Side-chain substitutions in a minibinder against a PepSY domain-containing protein

The target was a PepSY domain-containing protein from Betaproteobacteria, with the sequence: MTGRLKVAVAMVVMQLLTAAPARAAEDAALLKDLTSVIALLGMPCGQVVKAQRRGDNDYTAICRDGNRYRVHQNAQGRVVADKL

The starting design was a 94-residue minibinder: QDLEWLRFQALKQRAEDIIAETPGHPEIVEAARELLRILEEADPSKLREVKRKFSQLLAKYGPYLPESTRRKFERIERALSELLEAYEAADAAQ

The two are predicted to dock like this:
């Protein structure tokens, strides 16, 4: 946990110099992580191909199979995927 | 960051569901509680052992579980395999 926070701060500073490689790796990790979350929630997706962060713990995901989900933490604290 | 948090919460959520759905299987309950502890402690050293135990229990009890429960069990096992691959990749990169 603390290592990820320090990496995030360093990436912000380095964005002036090496932003493109760091951004591409972050985008790929985002898609992979969202794919895993949607799979754990039992929703059909195959693979997330586009994603948009809407805020903390709140993402829109577009799946290869055409399904679209909002992945977020609801008021009860549970992670859910709402089909869009 | 927060997406990794969502992934861990979803995995914890599924482990809790398995505990609630399998009260007659103390071995499954014990394995799911161990997984919850590993996730809270962020200690991957026992992750391979708990994944192996999930695989063994799925093989042993899977035919007797309701299909929806068995599917959740399978999703946990797959997610554990993904975590192990990520851990091994990070370790190899050092």
């Amino acid at each position: 946990m603390t290592g990820r926070l320090k990496v995030a701060v360093a990436m912000v500073v380095m964005q002036l110099l090496t932003a493109a490689p760091a951004r591409a790796a972050e985008d790929a990790a985002l898609l992979k992580d969202l794919t895993s979350v949607i799979a754990l929630l039992g929703m059909p997706c195959g693979q997330v191909v586009k994603a948009q962060r809407r805020g903390d713990n709140d993402y829109t995901a577009i799946c290869r199979d055409g399904n679209r989900y909002r992945v977020h933490q609801n008021a009860q604290g549970r992670v859910v995927a709402d089909k869009l | 960051q927060d997406l990794e948090w969502l992934r861990f919460q979803a995995l914890k959520q599924r482990a809790e569901d398995i505990i609630a759905e399998t009260p007659g299987h103390p071995e499954i309950v014990e394995a799911a509680r161990e997984l919850l502890r590993i996730l809270e402690e962020a200690d991957p050293s026992k992750l391979r052992e708990v994944k192996r135990k999930f695989s063994q229990l799925l093989a042993k009890y899977g035919p007797y579980l309701p299909e929806s429960t068995r599917r959740k069990f399978e999703r946990i096992e797959r997610a554990l395999s993904e975590l192990l691959e990520a851990y091994e990749a990070a370790d190899a990169a050092q």

All structures and binding effects described here were computed, and experiments would be needed to confirm them.

The first candidate carried E4->R, at a position in binder helix 1 that had no lasting contact with the target. Per the model, the substitution probably left recognition of the target intact. The arginine only grazed target D33, apparently too lightly for the opposite charges to matter, and the starting design was kept.

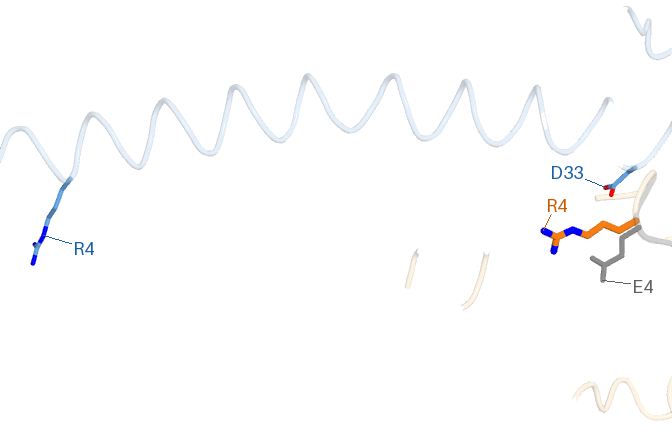
E4->R near the target's own R4 and D33, with the old side chain gray, the new one orange and target residues blue. Dashes in these pictures mark polar contacts in a single prediction; the text follows the consensus of the predictions, so the two can differ.

E82->D shortened a side chain in binder helix 4 that hydrogen-bonded to target S36. Against the starting design, this variant tied on predicted affinity and was not adopted. Aspartate preserved the hydrogen bond, which suggested that either acid could serve here.

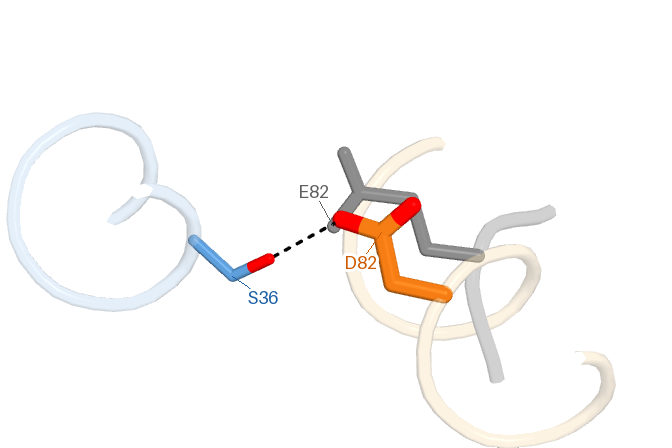
E82->D beside target S36.

L84->I altered a helix 4 residue that did not engage the target. It was computed to be binding-neutral and was set aside. Isoleucine also stayed clear of the interface, so the change in branching presumably had little to affect.

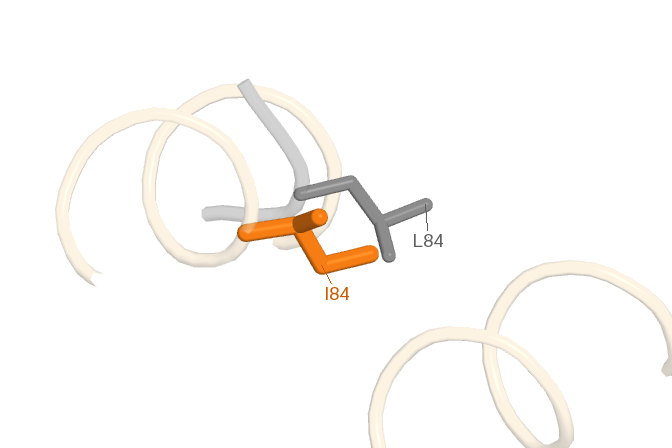
L84->I, with no target residue near enough to be drawn.

Q13->Y replaced a helix 1 glutamine that lay against target R78 and hydrogen-bonded to the backbone of target V79. Per the model, it probably impaired recognition severely. The variant could not be placed reliably on the target. A rigid aromatic ring may have been unable to fit where the slender amide reached the strand's backbone.

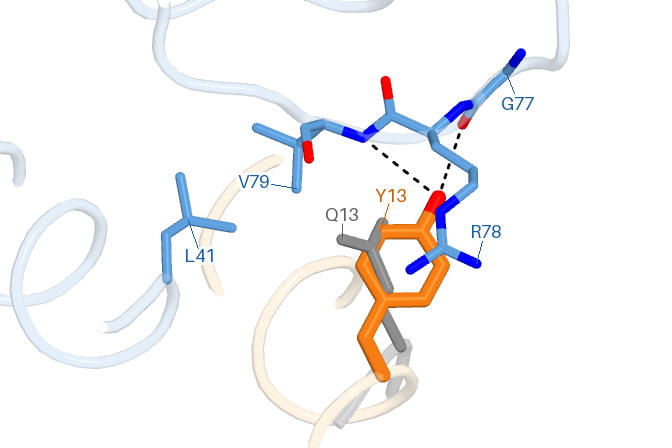
Q13->Y with target L41, G77, R78 and V79.

The next candidate combined D2->P + E82->D. Binder D2 formed a salt bridge with target R53 and hydrogen bonds to target Y59 and the N57 backbone, but also sat near the like-charged target D56; binder E82 bonded to target S36. Against the starting design, the variant won on predicted affinity and became the best design so far. Neither new residue held a contact, while binder A10 gained one with target V79. Because E82->D alone had been neutral, the proline was the likelier cause, although the pair may have acted together. Proline is well tolerated at the start of a helix, and it removed a possible repulsion from target D56.

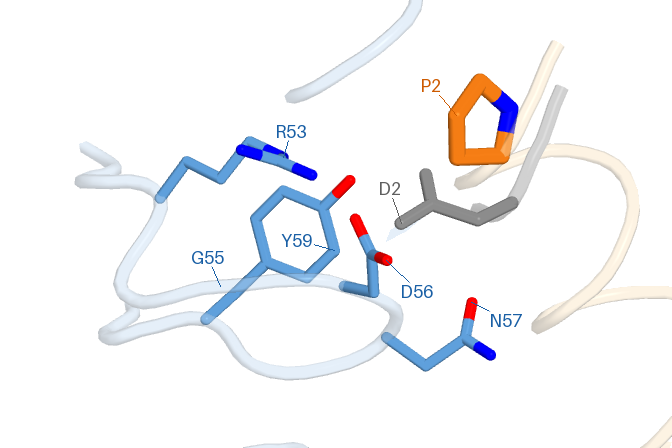
D2->P with target R53, G55, D56, N57 and Y59.

A10->R introduced a long, charged side chain where a helix 1 alanine nestled against target V37 and V79. It was predicted to be a large loss for binding. No dependable bound arrangement emerged, plausibly because this close, hydrophobic site offered neither room for arginine nor a partner for its charge.

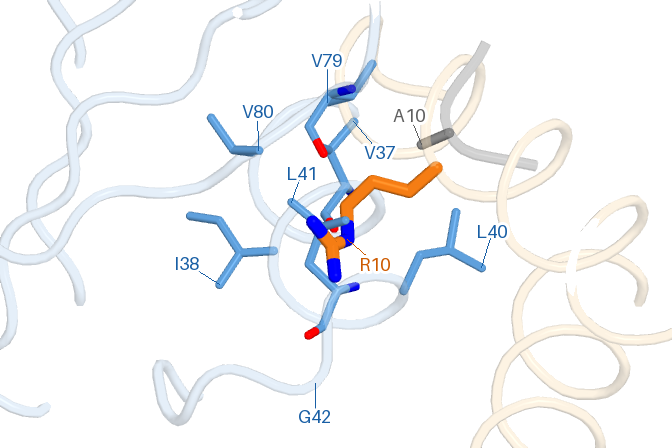
A10->R, laid onto the earlier design's pose, with target V37, I38, L40, L41, G42, V79 and V80.

I76->M changed a helix 4 residue at the fringe of target L40. Per the model, it probably impaired recognition, and it was discarded. Methionine brushed L40 just as lightly, and the contacts did not explain the decline.

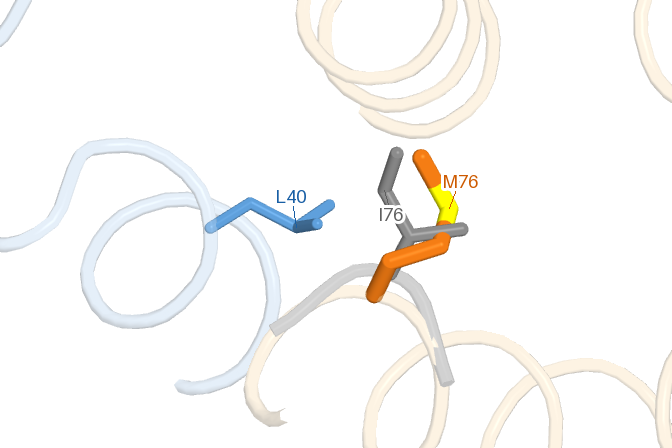
I76->M beside target L40.

A79->I enlarged a helix 4 alanine that rested on target L40. Against the best design so far, this variant lost heavily on predicted affinity. Isoleucine reached target S36 as well as L40, while binder R75 left target G42 and bonded to the backbone of target A39. The added bulk seemed to disturb the seating of helix 4, so extra contact did not amount to a better fit.

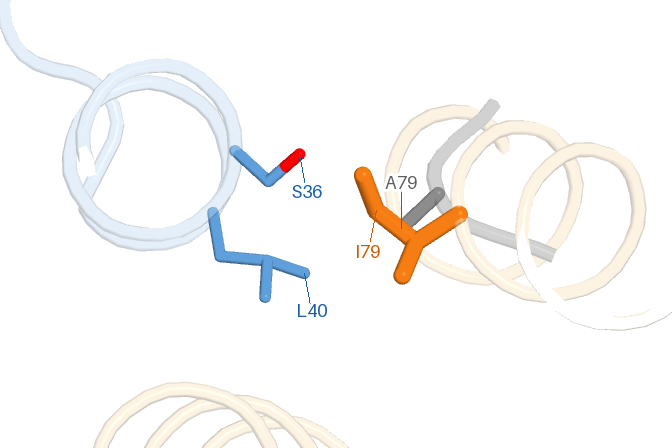
A79->I with target S36 and L40.

L3->M + A10->L changed two helix 1 positions, the first touching target L30 and the second target V37 and V79. The pair was computed to be a large loss for binding, and the resulting complex was too uncertain to read. Crowding at position 10 would agree with the arginine result, but the methionine's share could not be separated.

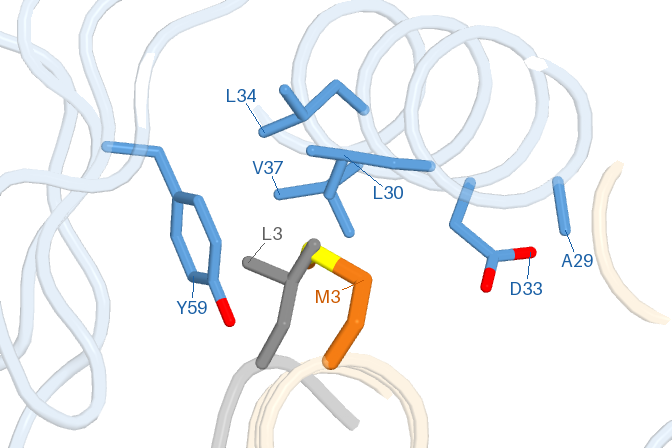
L3->M with target A29, L30, D33, L34, V37 and Y59.

R14->A trimmed a helix 1 arginine that hydrogen-bonded to the backbone of target L40 and L41 and lay near the positively charged target R78. Per the model, it probably enhanced recognition, and it was carried forward alongside D2->P + E82->D. The alanine had no persistent contact with the target. Relief of the repulsion between the arginines may have outweighed the hydrogen bonds given up.

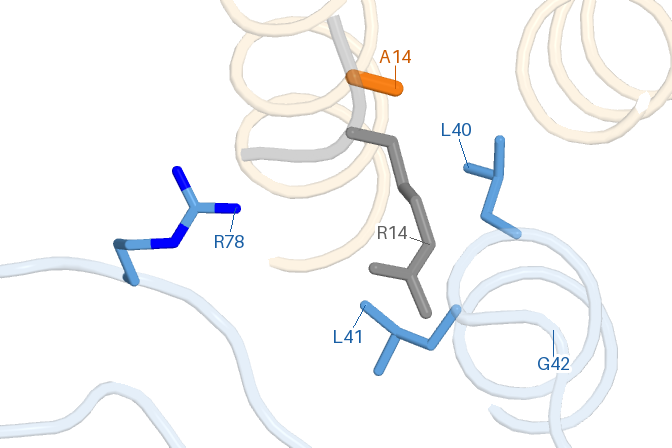
R14->A with target L40, L41, G42 and R78.

L3->A shortened a helix 1 leucine that now touched target L30, D33, L34 and Y59. Against the best design so far, the variant won on predicted affinity and took its place. Alanine lost L30 but retained the others, and the backbone of binder E4 gained a hydrogen bond to target D33. The smaller side chain probably allowed this end of the helix to settle closer.

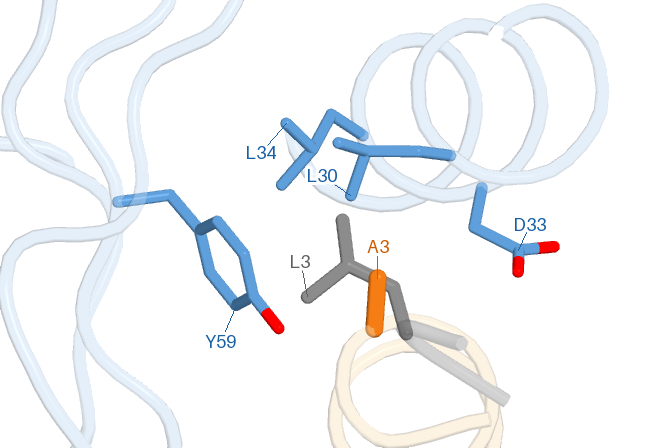
L3->A with target L30, D33, L34 and Y59.

A10->I placed a branched hydrophobic residue where binder A10 met target V37, L40 and V79. It was predicted to be a large loss for binding. Isoleucine kept these neighbors and added target L41, but the binder shifted: its A3 came away from target L34 and Y59, and its L6 from target N57. Together with the arginine and leucine variants, this suggested that the site was limited by size even when the chemistry matched.

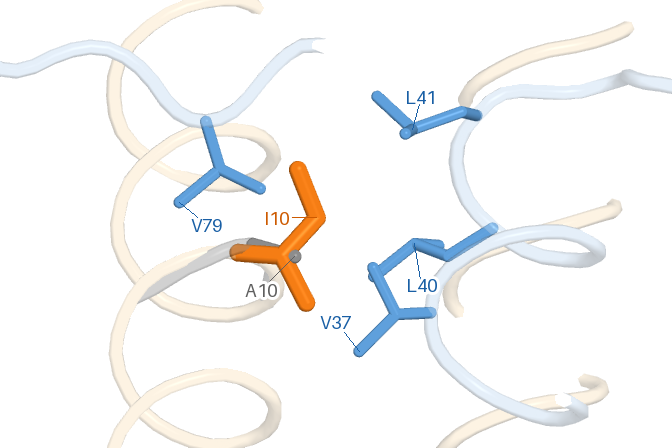
A10->I with target V37, L40, L41 and V79.

E4->Y + A79->W put an aromatic residue in each contacting helix. Binder E4 bonded to target D33 through its backbone, and binder A79 lay on target L40. Per the model, the pair probably impaired recognition severely. Both contacts survived, but the binder moved and its R7 lost a hydrogen bond to target S36. Excess bulk at position 79 would be consistent with A79->I, although the tyrosine may also have contributed.

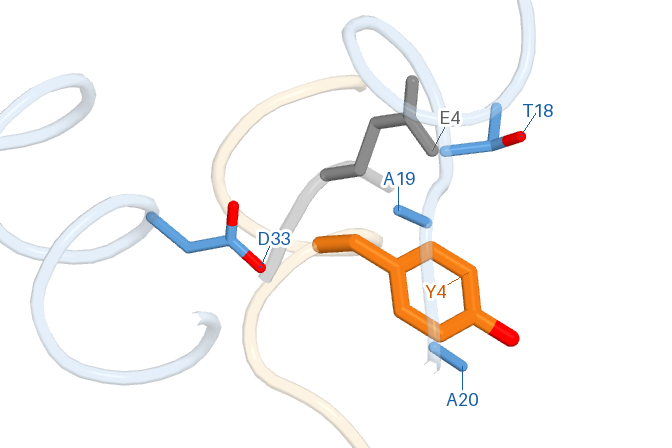
E4->Y, with the old binder laid onto the new pose, near target T18, A19, A20 and D33.

L11->P + R75->E altered a helix 1 leucine that contacted target L40 and a helix 4 arginine that contacted target L40 and G42. Against the best design so far, this variant lost by a wide margin on predicted affinity. Proline no longer engaged the target, glutamate retained only L40, and the binder slid into a different position, losing the bond between its E4 backbone and target D33. A proline within a helix interrupts backbone hydrogen bonding and could account for this, but its effect was not isolated from the charge reversal.

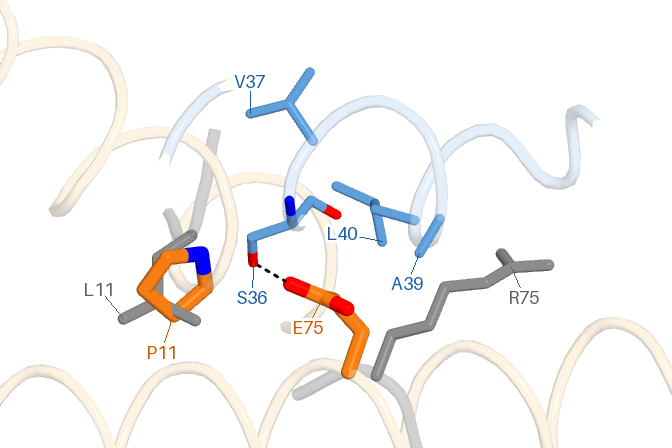
L11->P + R75->E, with the old binder laid onto the new pose, near target S36, V37, A39 and L40.

D17->N removed the charge from a helix 1 aspartate that formed a salt bridge with target R78. It was computed to be a loss for binding. Asparagine made only glancing contact with R78, and although binder E16 took up a salt bridge to it, this evidently did not compensate. Since the two side chains are similar in size, the charge was probably what mattered.

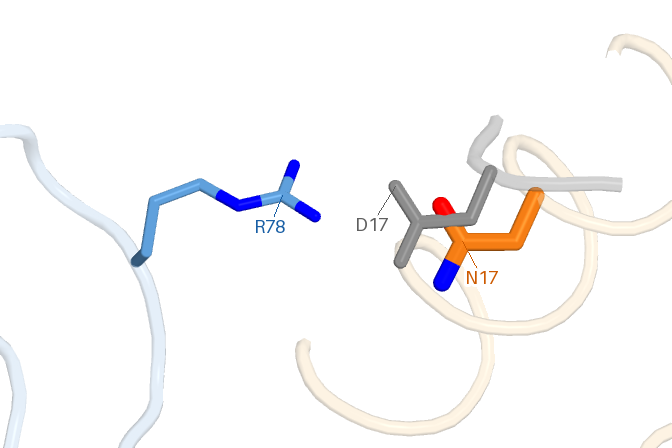
D17->N beside target R78.

R7->Q replaced a helix 1 arginine that lay along target D33 and S36, forming a salt bridge with the former and a hydrogen bond with the latter. Per the model, it probably impaired recognition. Glutamine still touched S36 but made neither polar interaction, suggesting that the position needed arginine's reach and positive charge.

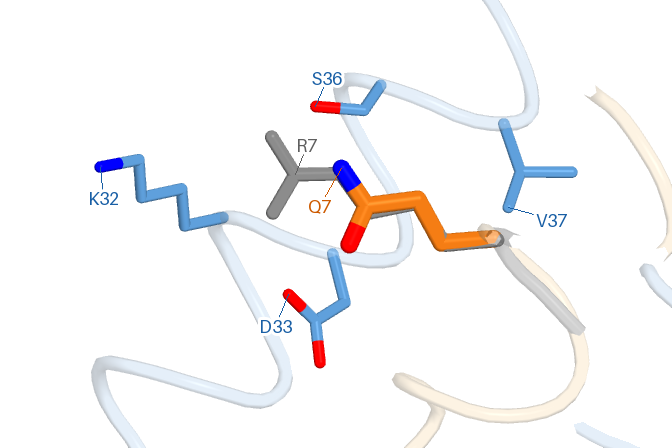
R7->Q with target K32, D33, S36 and V37.

The best design overall carried D2->P + L3->A + R14->A + E82->D. It was predicted to bind far better than the starting design, with a confidently modelled interface, and had the sequence: QPAEWLRFQALKQAAEDIIAETPGHPEIVEAARELLRILEEADPSKLREVKRKFSQLLAKYGPYLPESTRRKFERIERALSDLLEAYEAADAAQ

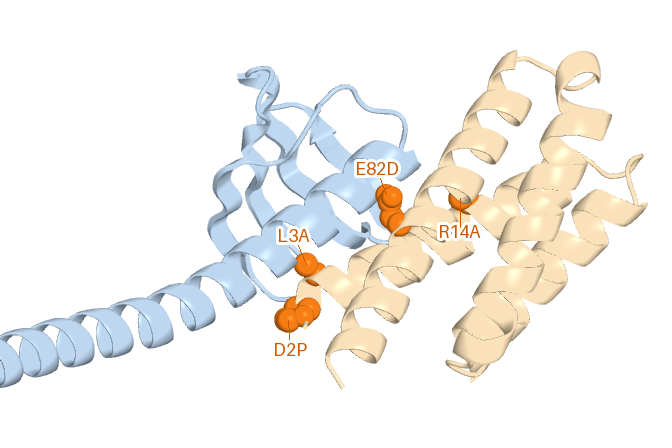
The final complex, with the target pale blue, the binder pale orange and the side chains that differ from the start as orange spheres.

Taken together, the predictions favored a binder whose helix 1 lay close against the target, supported by helix 4. Alanine was preferred at binder position 10, facing target V37, L40 and V79, at position 79, facing target L40, and at position 3, facing target D33, L34 and Y59. Binder W5 and L6 covered the area around target N57, while binder L11 and R75 flanked target L40, although none of these was tested alone. The favored polar residues were arginine at binder position 7 for target D33 and S36, aspartate at 17 for target R78, and glutamine at 13 for the target V79 backbone. Isoleucine was preferred to methionine at binder position 76, whereas positions 4, 82 and 84 tolerated the single substitutions tried. The predictions argued against bulk at binder positions 10, 13 and 79 and, more tentatively, against proline within helix 1 and like charges near target D56 or R78, even where those charged side chains supplied hydrogen bonds.